# Mutating a nanobody against an EthD domain-containing protein

A tryptophan on a helix was the landmark of this site on the target, an EthD domain-containing protein from Cladophialophora. Around it lay methionines and lysines, an arginine on a strand, and loops bearing prolines and acidic residues.

Target sequence: MAPGCVVIYFNPIQSDGEDVLPSWRKKVQEKIPGFQLRTKMVATDPSDIEANFYRYEDFIEVEDASKVTKDLIKDMCEESPLQHSDWHVYERISKDKRDDLVGDERPAGSQIVQVGSAPIDSPEHMEEYHTWYRTEHRPRLSKVQGWCIGTRWQFLFEHGDGKAPRRRILAQQQYEKENGLGGTQWKSSMQSEWSKRVISNVEMPSHRRTWEIVQ

Starting nanobody: QVQLVESGGGLVQAGGSLRLSCAASGRTDDILTTGWFRQAPGKERDIVAAINLIADVTYYADSVKGRFTISRDNAKNTVYLQMNSLKPEDTAVYYCNAESGNGGSLSSYNSWGQGTQVTVSS

Modelled complex:
């Protein structure tokens, strides 16, 4: 049994339906088995009809990914009042947090970086990707100013409009509002010869989104 | 901010070659990835090629592998797409895009150029 998440990408309801989100979110919380935590996010990257179509995300952590079924997600998606949505379900690979954090704090204003990765689907390439991430990449990311929590997720299934790019592996990093992204320490996470090999051994380019946590 | 200017499009016969340029200005040291996309009439914008400028790694869509080459000139802050053995199905508006690695108030962003038309006649 492994923890999981349901990631709901959506855009707002057409102009006359803006009041339905609280009741919809309550229904989602009641129906998703093992619901543990919801993080609400708004996109901080530029809008793009192709890659950055969704401007809102609810990231829902669950106790046991195996209890979230494809039929449940299909029914919830089709019953939702959302104008557009894509629902992705993952199983957790890893979770790391900065030593001085007491719990899984998700303060409003924090930045979330999500990177979807598509390593070549073979045992050798997948093992190298995970080993590289665990032993070099994540340790270097964790030294970036403002780094808080990093999680990695294995894709299980999806349902929806098909407008959210999806990769086999999702990595999510939480940073304080003021942080060192784009700086020298962050760049070092990708500049070794090992990084070049791992990053090149993919079926398609990674897909990066950025979000801000909201109340 | 990063501003992008594409150039090099035009009309060319099938089998011919073109070189597209994407010149970046502004905060170019923040760029993580520069990519080329194309959009034919009535279709969605598709990725063609990309380069991760931090890792120095390239990507090509299957439809262009072996024919197109992405490259960069750091001194000019310019990324190129060399397009050889052009086919009528390569006809599209080509866009360059730059993705930033920044966060917080500077936030990651996609900057797009205005596009350059490539037309490949039979």
């Amino acid at each position: 049994m492994a923890p999981g998440c349901v990631v709901i990408y959506f855009n707002p309801i057409q102009s006359d339906g803006e009041d339905v989100l609280p009741s919809w979110r309550k229904k989602v919380q009641e129906k998703i088995p093992g619901f543990q935590l919801r993080t609400k996010m708004v996109a901080t990257d530029p809008s793009d009809i192709e890659a950055n179509f969704y401007r809102y995300e609810d990231f829902i952590e669950v106790e046991d990914a195996s209890k979230v079924t494809k039929d449940l997600i299909k029914d919830m998606c089709e019953e939702s009042p959302l104008q557009h949505s894509d629902w992705h379900v993952y199983e957790r690979i890893s979770k790391d947090k900065r030593d001085d954090l007491v719990g899984d704090e998700r303060p409003a204003g924090s930045q979330i970086v999500q990177v979807g990765s598509a390593p070549i689907d073979s045992p050798e390439h997948m093992e190298e990707y995970h080993t590289w991430y665990r032993t070099e990449h994540r340790p270097r990311l964790s030294k970036v100013q403002g780094w808080c929590i990093g999680t990695r997720w294995q894709f299980l299934f999806e349902h929806g409009d098909g407008k959210a790019p999806r990769r086999r592996i999702l990595a999510q990093q939480q940073y304080e509002k003021e942080n060192g992204l784009g700086g020298t320490q962050w760049k070092s996470s990708m500049q070794s010869e090992w990084s070049k090999r791992v990053i090149s051994n993919v079926e398609m380019p990674s897909h990066r989104r950025t979000w801000e946590i909201v109340q | 901010q990063v501003q992008l200017v594409e150039s090099g499009g035009g009309l060319v016969q099938a089998g011919g070659s073109l070189r597209l340029s994407c010149a970046a200005s502004g905060r170019t040291d923040d760029i993580l990835t520069t990519g080329w996309f194309r959009q034919a009439p009535g279709k969605e914008r598709d990725i063609v090629a990309a380069i991760n400028l931090i890792a120095d790694v390239t990507y090509y869509a299957d439809s262009v592998k072996g024919r197109f080459t992405i490259s960069r000139d750091n001194a000019k802050n310019t990324v190129y797409l060399q397009m050889n053995s052009l086919k009528p199905e390569d006809t599209a508006v080509y866009y360059c895009n730059a993705e930033s690695g920044n966060g917080g108030s500077l936030s990651s962003y996609n900057s797009w150029g205005q596009g350059t038309q490539v037309t490949v006649s039979s």

Every structure and binding outcome here was predicted by computer, not measured. A script chose the mutations, and each variant was compared with the parent sequence, the best design up to that point. Residues are numbered sequentially along each chain, not by an antibody scheme.

## A55→Q + N110→Y

This pair was expected to hurt binding badly. In the starting nanobody, A55 in CDR2 rested against target M190, and N110 in CDR3 against target P46. Both side chains grew, but the variant could not be placed reliably, so its contacts offered no explanation.

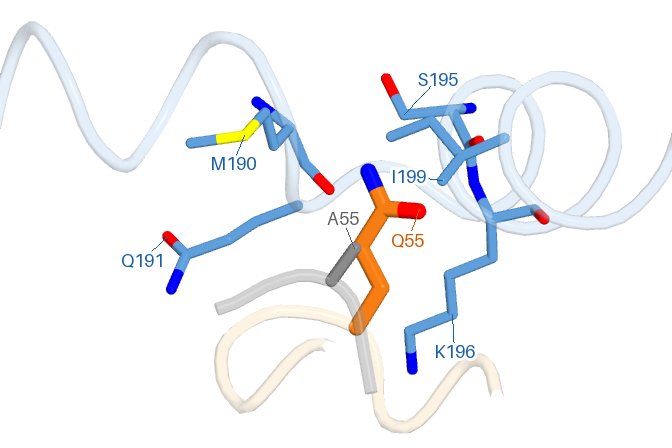
A55→Q is overlaid on the parent pose near target M190 and I199, with the old side chain gray, the new one orange and the target blue. These views use one predicted model apiece and draw its polar contacts as dashes; the description keeps to bonds found in a majority of the models.

## N52→M + G104→Y

These mutations were also expected to hurt greatly. Binder N52 in CDR2 had grazed target M190 and I199, while the backbone of G104 in CDR3 hydrogen-bonded to target Q111. No dependable pose emerged. Tyrosine may have restricted a loop shape that glycine allowed, though either mutation could have been responsible.

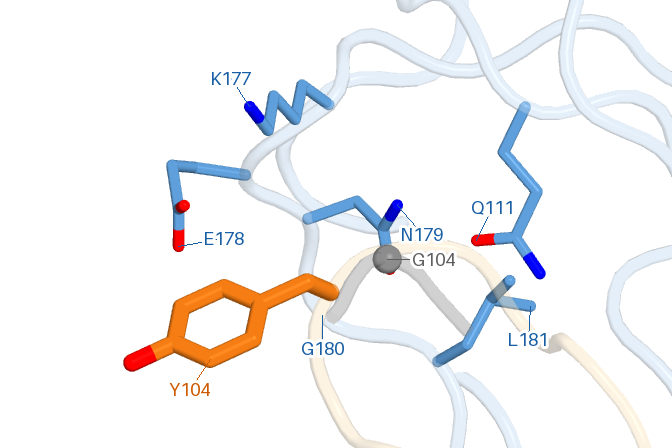
G104→Y is overlaid on the parent pose near target Q111, N179 and L181.

## S107→R + S108→T

Together, these CDR3 mutations were expected to help, and both entered the parent sequence. S107 had lacked a steady partner, whereas the longer arginine reached target T44. Position 108 made only light contacts before and after.

The nanobody also shifted: I54 gained a backbone hydrogen bond to target Q191, Y59 bonded to the backbone of target E203, and L106 settled against target L181. Binder E44 moved away from the like-charged target E50. Some packing on target M190 and Q191 was lost, so the benefit may have reflected the overall fit.

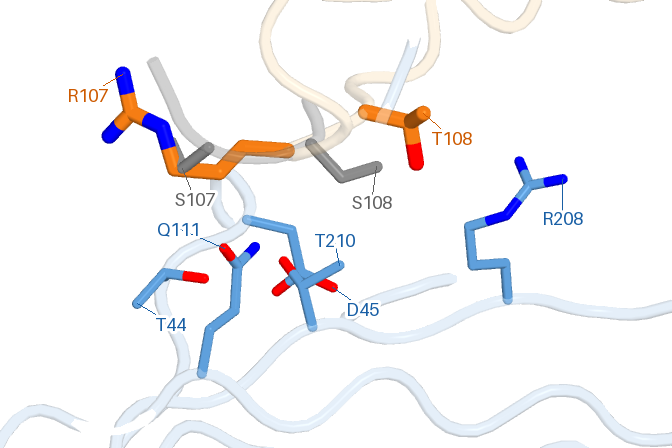
S107→R + S108→T is shown with target T44, D45 and R208.

## A55→V + N110→D

The expectation here was that binding would be severely hurt, and no reliable pose was found. Binder A55 had come to lie against target I199, while N110 brushed target D48, A51 and N52. Branched valine may have crowded the helix, or aspartate may have been repelled by target D48.

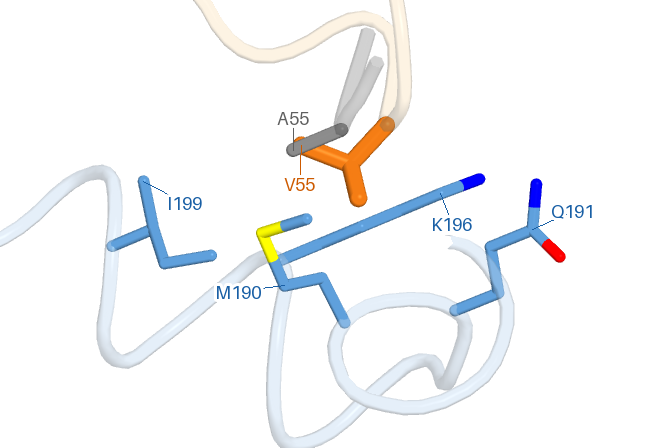
A55→V is shown with target M190, K196 and I199.

## Y59→G + R107→E

This combination was expected to hurt a great deal. Y59 in CDR2 had lain along the target loop from V202 to P205, and R107 against target T44. Glycine removed the ring and its hydrogen-bonding hydroxyl, while glutamate reversed a charge. Either could explain why the variant had no trustworthy pose.

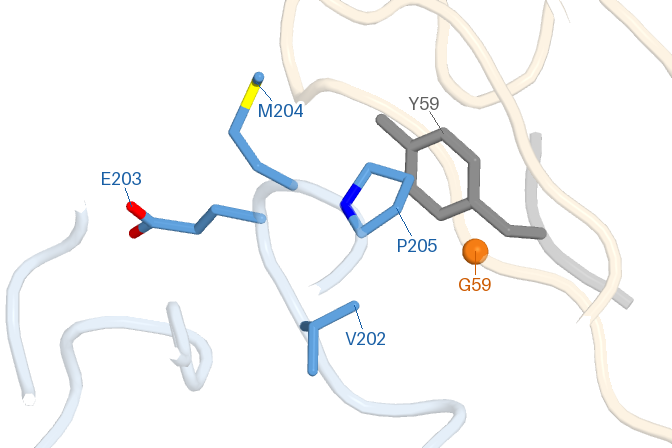
Y59→G is shown beside target V202 through P205.

## T33→E + N110→Y

These mutations were expected to help, and both were carried forward. Where N110 had only skimmed the surface, tyrosine packed against target A51 and N52. In CDR1, position 33 went from no steady contact to a light touch on target P205, and elsewhere I54 regained its packing on target Q191.

The broad ring seemed the likelier contributor, but neither mutation was tested alone. N110→Y had fared badly alongside A55→Q in the starting design, so its partner or the background mattered.

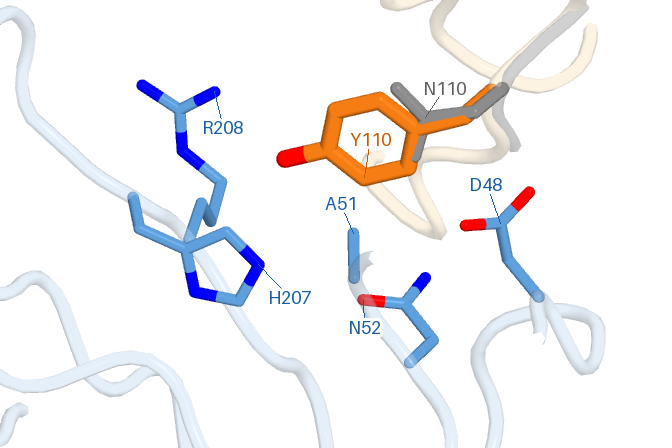
N110→Y is shown with target D48, A51 and N52.

## G101→M + G103→A

Replacing these CDR3 glycines was expected to hurt sharply. Neither had held a steady contact. M101 packed against target L181, G182 and W186, the landmark tryptophan, and A103 grazed the adjoining loop. However, binder L106 lost its packing on target W186 and R208, suggesting that methionine displaced a more useful neighbor.

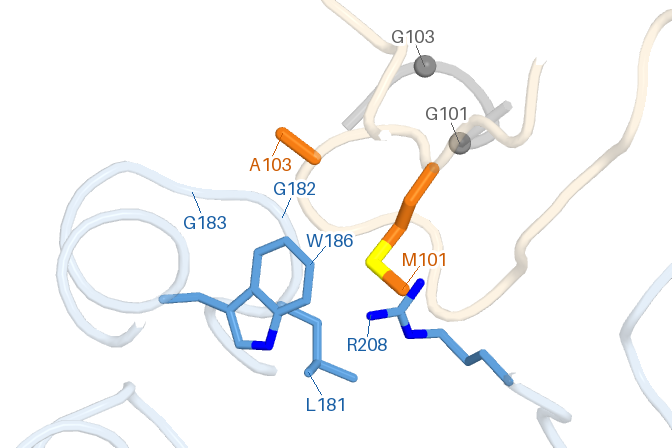
G101→M + G103→A is shown with target L181, G182 and W186.

## N52→H + G101→M

This pairing, too, was expected to hurt substantially. Binder position 52 stayed in weak contact, brushing target M190 as well as I199. M101 again reached target L181 and W186, and L106 again came away from target W186 and R208. The repetition supported the idea of competition for one patch.

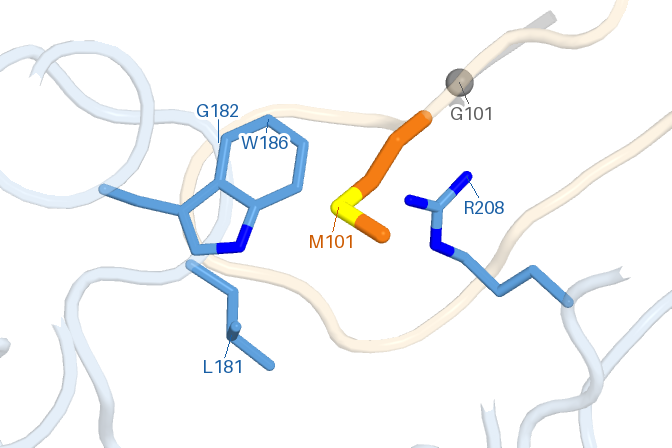
G101→M is shown with target L181, W186 and R208.

## G101→M + L106→G

Binding was expected to be hurt, though less than in the other M101 variants. Methionine covered target L181, G182 and W186, while G106 gave up leucine's packing. Binder D56 gained a salt bridge to target K196, but I54 lost its hydrogen bond to target Q191. Removing leucine may have eased crowding without making methionine an adequate substitute.

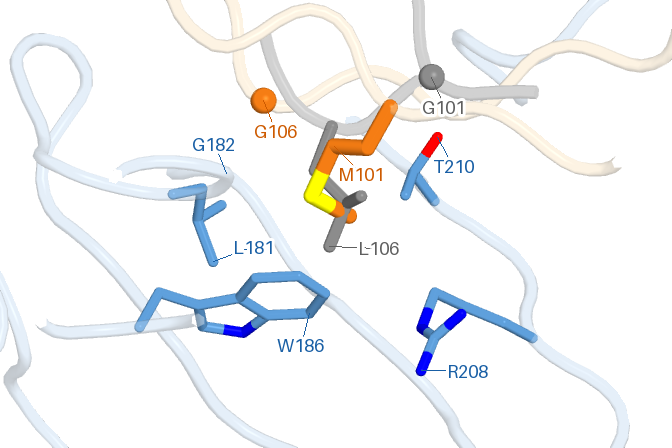
G101→M + L106→G is shown with target L181, W186 and R208.

## L32→I + N52→H

These mutations were expected to hurt. In CDR1, I32 packed against target W186, which leucine had only grazed. Binder position 52 traded a light touch on target I199 for one on M190. The contacts did not explain the setback.

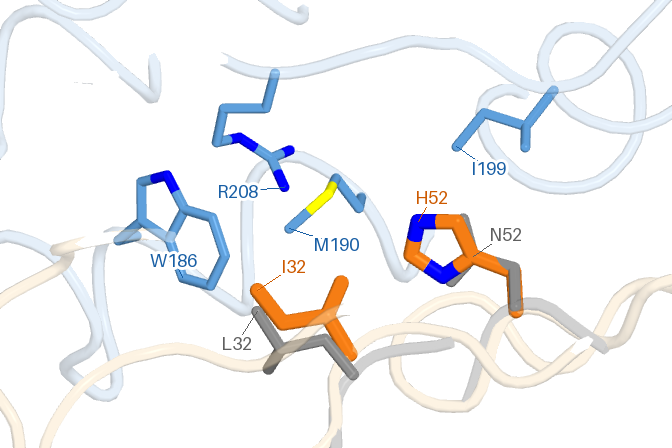
L32→I + N52→H is shown with target W186, M190 and I199.

## L32→I + G103→A

Modest as they were chemically, these changes were expected to hurt. Like leucine, I32 only brushed target W186 and R208, and A103 added faint contact with target L181 and G182. Binder G104 gained a backbone hydrogen bond with target L181, while framework W112 lost its packing on target E50. No clear cause stood out.

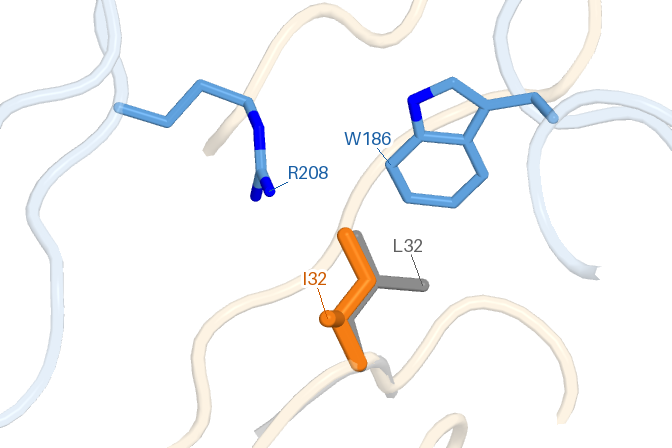
L32→I is shown with target W186 and R208.

## G104→N + R107→T

This CDR3 pair was likewise expected to hurt. Position 104 still grazed target L181, and threonine kept arginine's packing on target T44. Lost glycine flexibility, or lost positive charge near an acidic target loop, may have mattered, but the contacts changed too little to tell.

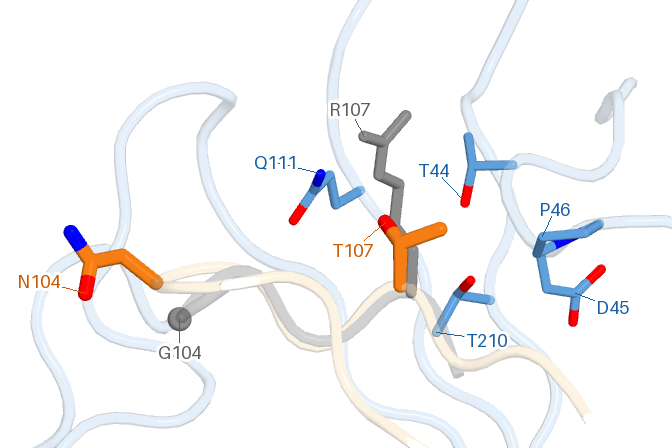
G104→N + R107→T is shown with target T44, D45 and Q111.

## N52→D + L106→D

The two aspartates were expected to hurt severely, and the variant had no dependable placement. Binder N52 had sat lightly against target I199, while L106 packed against target L181, W186 and R208. Despite the nearby arginine, both charges faced substantial nonpolar surface, where shedding their water would probably have been costly.

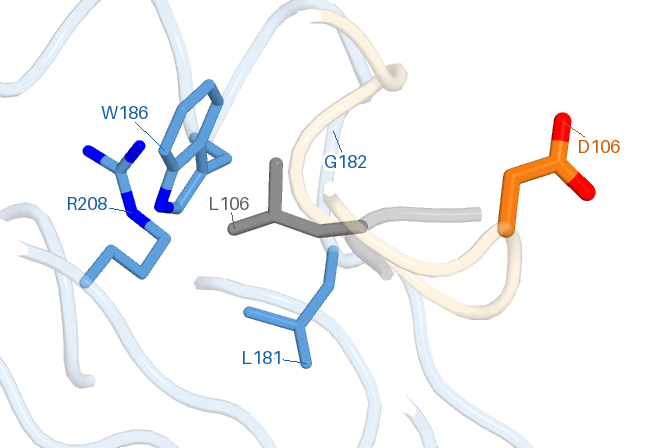
L106→D is overlaid on the parent pose near target L181, W186 and R208.

## L32→V + Y110→F

Trimming these side chains was expected to hurt greatly. V32 lost leucine's light contact with target W186. F110 still packed against target A51 and N52 and added D48, but binder W112 came off target E50. Tyrosine's hydroxyl may have suited this polar loop better, although these small changes did not account for so large an effect.

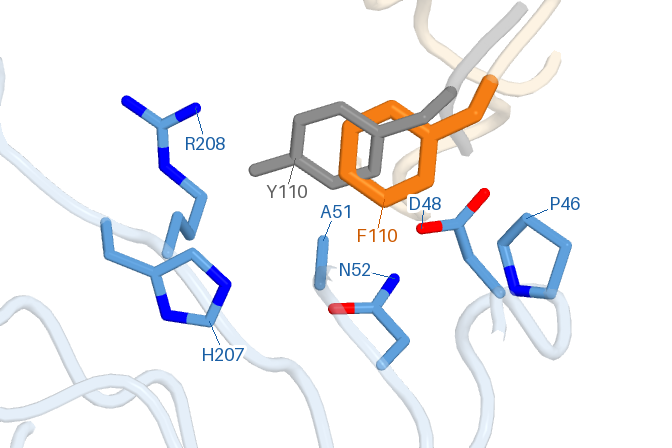
Y110→F is shown with target D48, A51 and N52.

## Y59→R + G104→R

Introducing these arginines was expected to hurt badly. R59 hydrogen-bonded to the backbone of target V202 and E203 but lacked tyrosine's packing on target M204 and P205. R104, like glycine, made only glancing contacts. Binder W112 also lost its hold on target D48 and E50. The added hydrogen bonding apparently could not offset these losses.

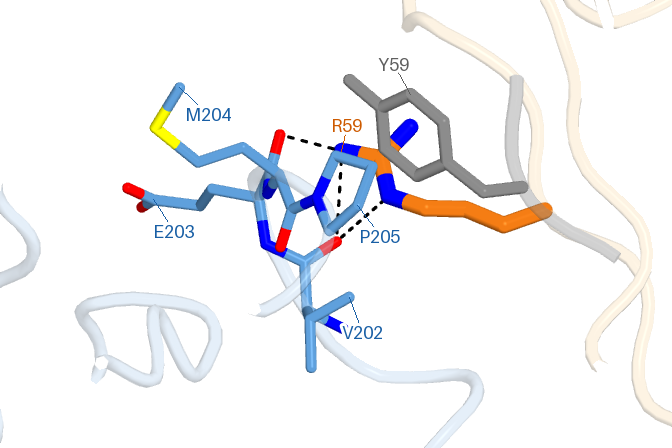
Y59→R is shown beside target V202 through P205.

## A55→G + E99→L

Here binding was expected to be heavily hurt, and the pose became uncertain. Glycine removed the binder methyl group that had rested on target I199. Leucine could not replace the salt bridge between E99 in CDR3 and target R208. Losing that charge pair was a plausible cause, but the two effects could not be separated.

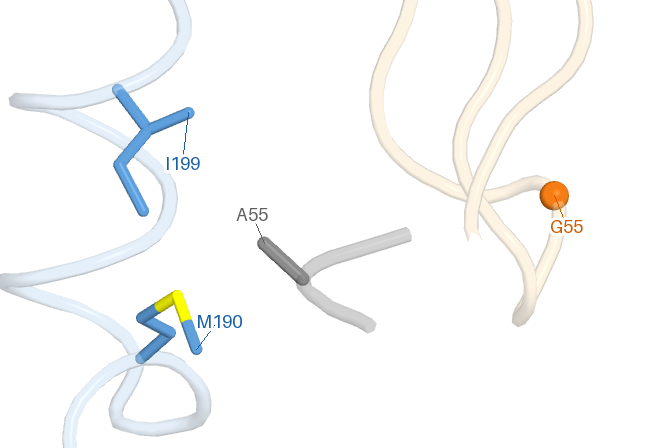
A55→G is overlaid on the parent pose near target M190 and I199.

## G104→Y + L106→Y

The two tyrosines were expected to hurt markedly. Position 104 remained peripheral, while Y106 kept leucine's partners, reached target T210 and hydrogen-bonded to target L181 and R208. Farther along the binder, Y109 lost its packing on target P46, Y110 exchanged target A51 for P46, and W112 left target E50. Local gains may have come at the expense of the loop's overall seating.

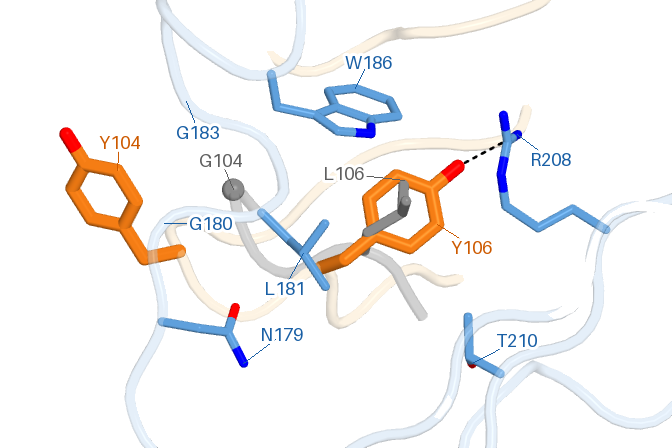
G104→Y + L106→Y is shown with target L181, W186, R208 and T210.

## Y59→D + Y109→P

Replacing these tyrosines was expected to hurt a great deal. D59 packed against target V202 and P205 but lost the hydrogen bond to target E203. In CDR3, P109 merely brushed target P46, where tyrosine had packed. Binder D62 gained a backbone hydrogen bond with target E203, though their like charges came close. Reduced aromatic packing and repulsion may both have contributed.

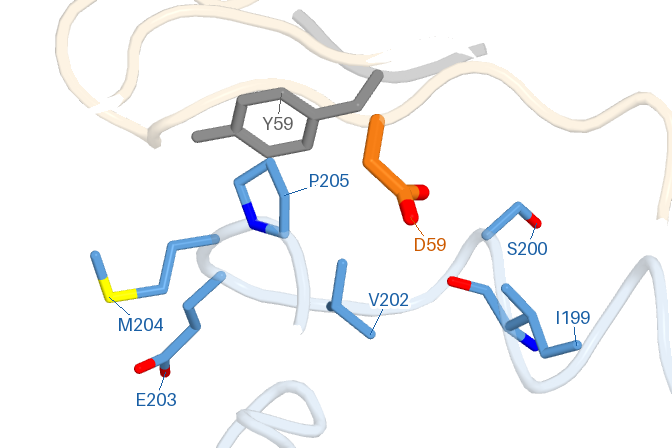
Y59→D is shown with target V202, E203, M204 and P205.

## The resulting design

The best design carried T33→E + S107→R + S108→T + N110→Y. Relative to the start, these mutations together were expected to help binding greatly, and the interface was predicted with confidence.

Final sequence: QVQLVESGGGLVQAGGSLRLSCAASGRTDDILETGWFRQAPGKERDIVAAINLIADVTYYADSVKGRFTISRDNAKNTVYLQMNSLKPEDTAVYYCNAESGNGGSLRTYYSWGQGTQVTVSS

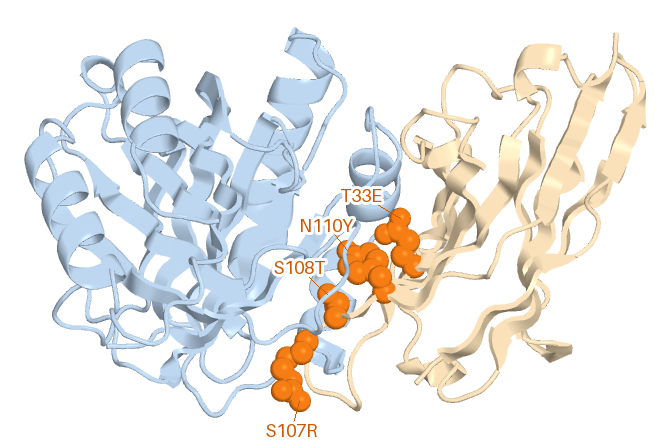
The whole final complex is shown with the target pale blue, the binder pale orange and the mutated side chains as orange spheres.

## What this target wanted from a binder

Because mutations came in pairs, preferences at single positions remained inferences. In CDR2, the predictions favored nonpolar side chains against the target's helices: I54 on target W186 and M190, with small A55 and V57 on target I199. They also favored Y59, which offered the target's E203 to P205 loop both a ring and a hydrogen bond.

In CDR3, the favored design paired acidic E99 with target R208 and set hydrophobic L106 against target L181, W186 and R208. R107, Y109 and Y110 lined the target loop from T44 to N52, supported by framework R45 and W112.

The predictions disfavored variants that replaced the binder's glycines at 101, 103 or 104, resized A55, exchanged the interface tyrosines, or altered E99, L106 or R107. Even the lightly engaged binder L32 and N52 were best left alone in the pairs tried. Extra contacts around the target's tryptophan were not expected to help when existing packing was lost in exchange.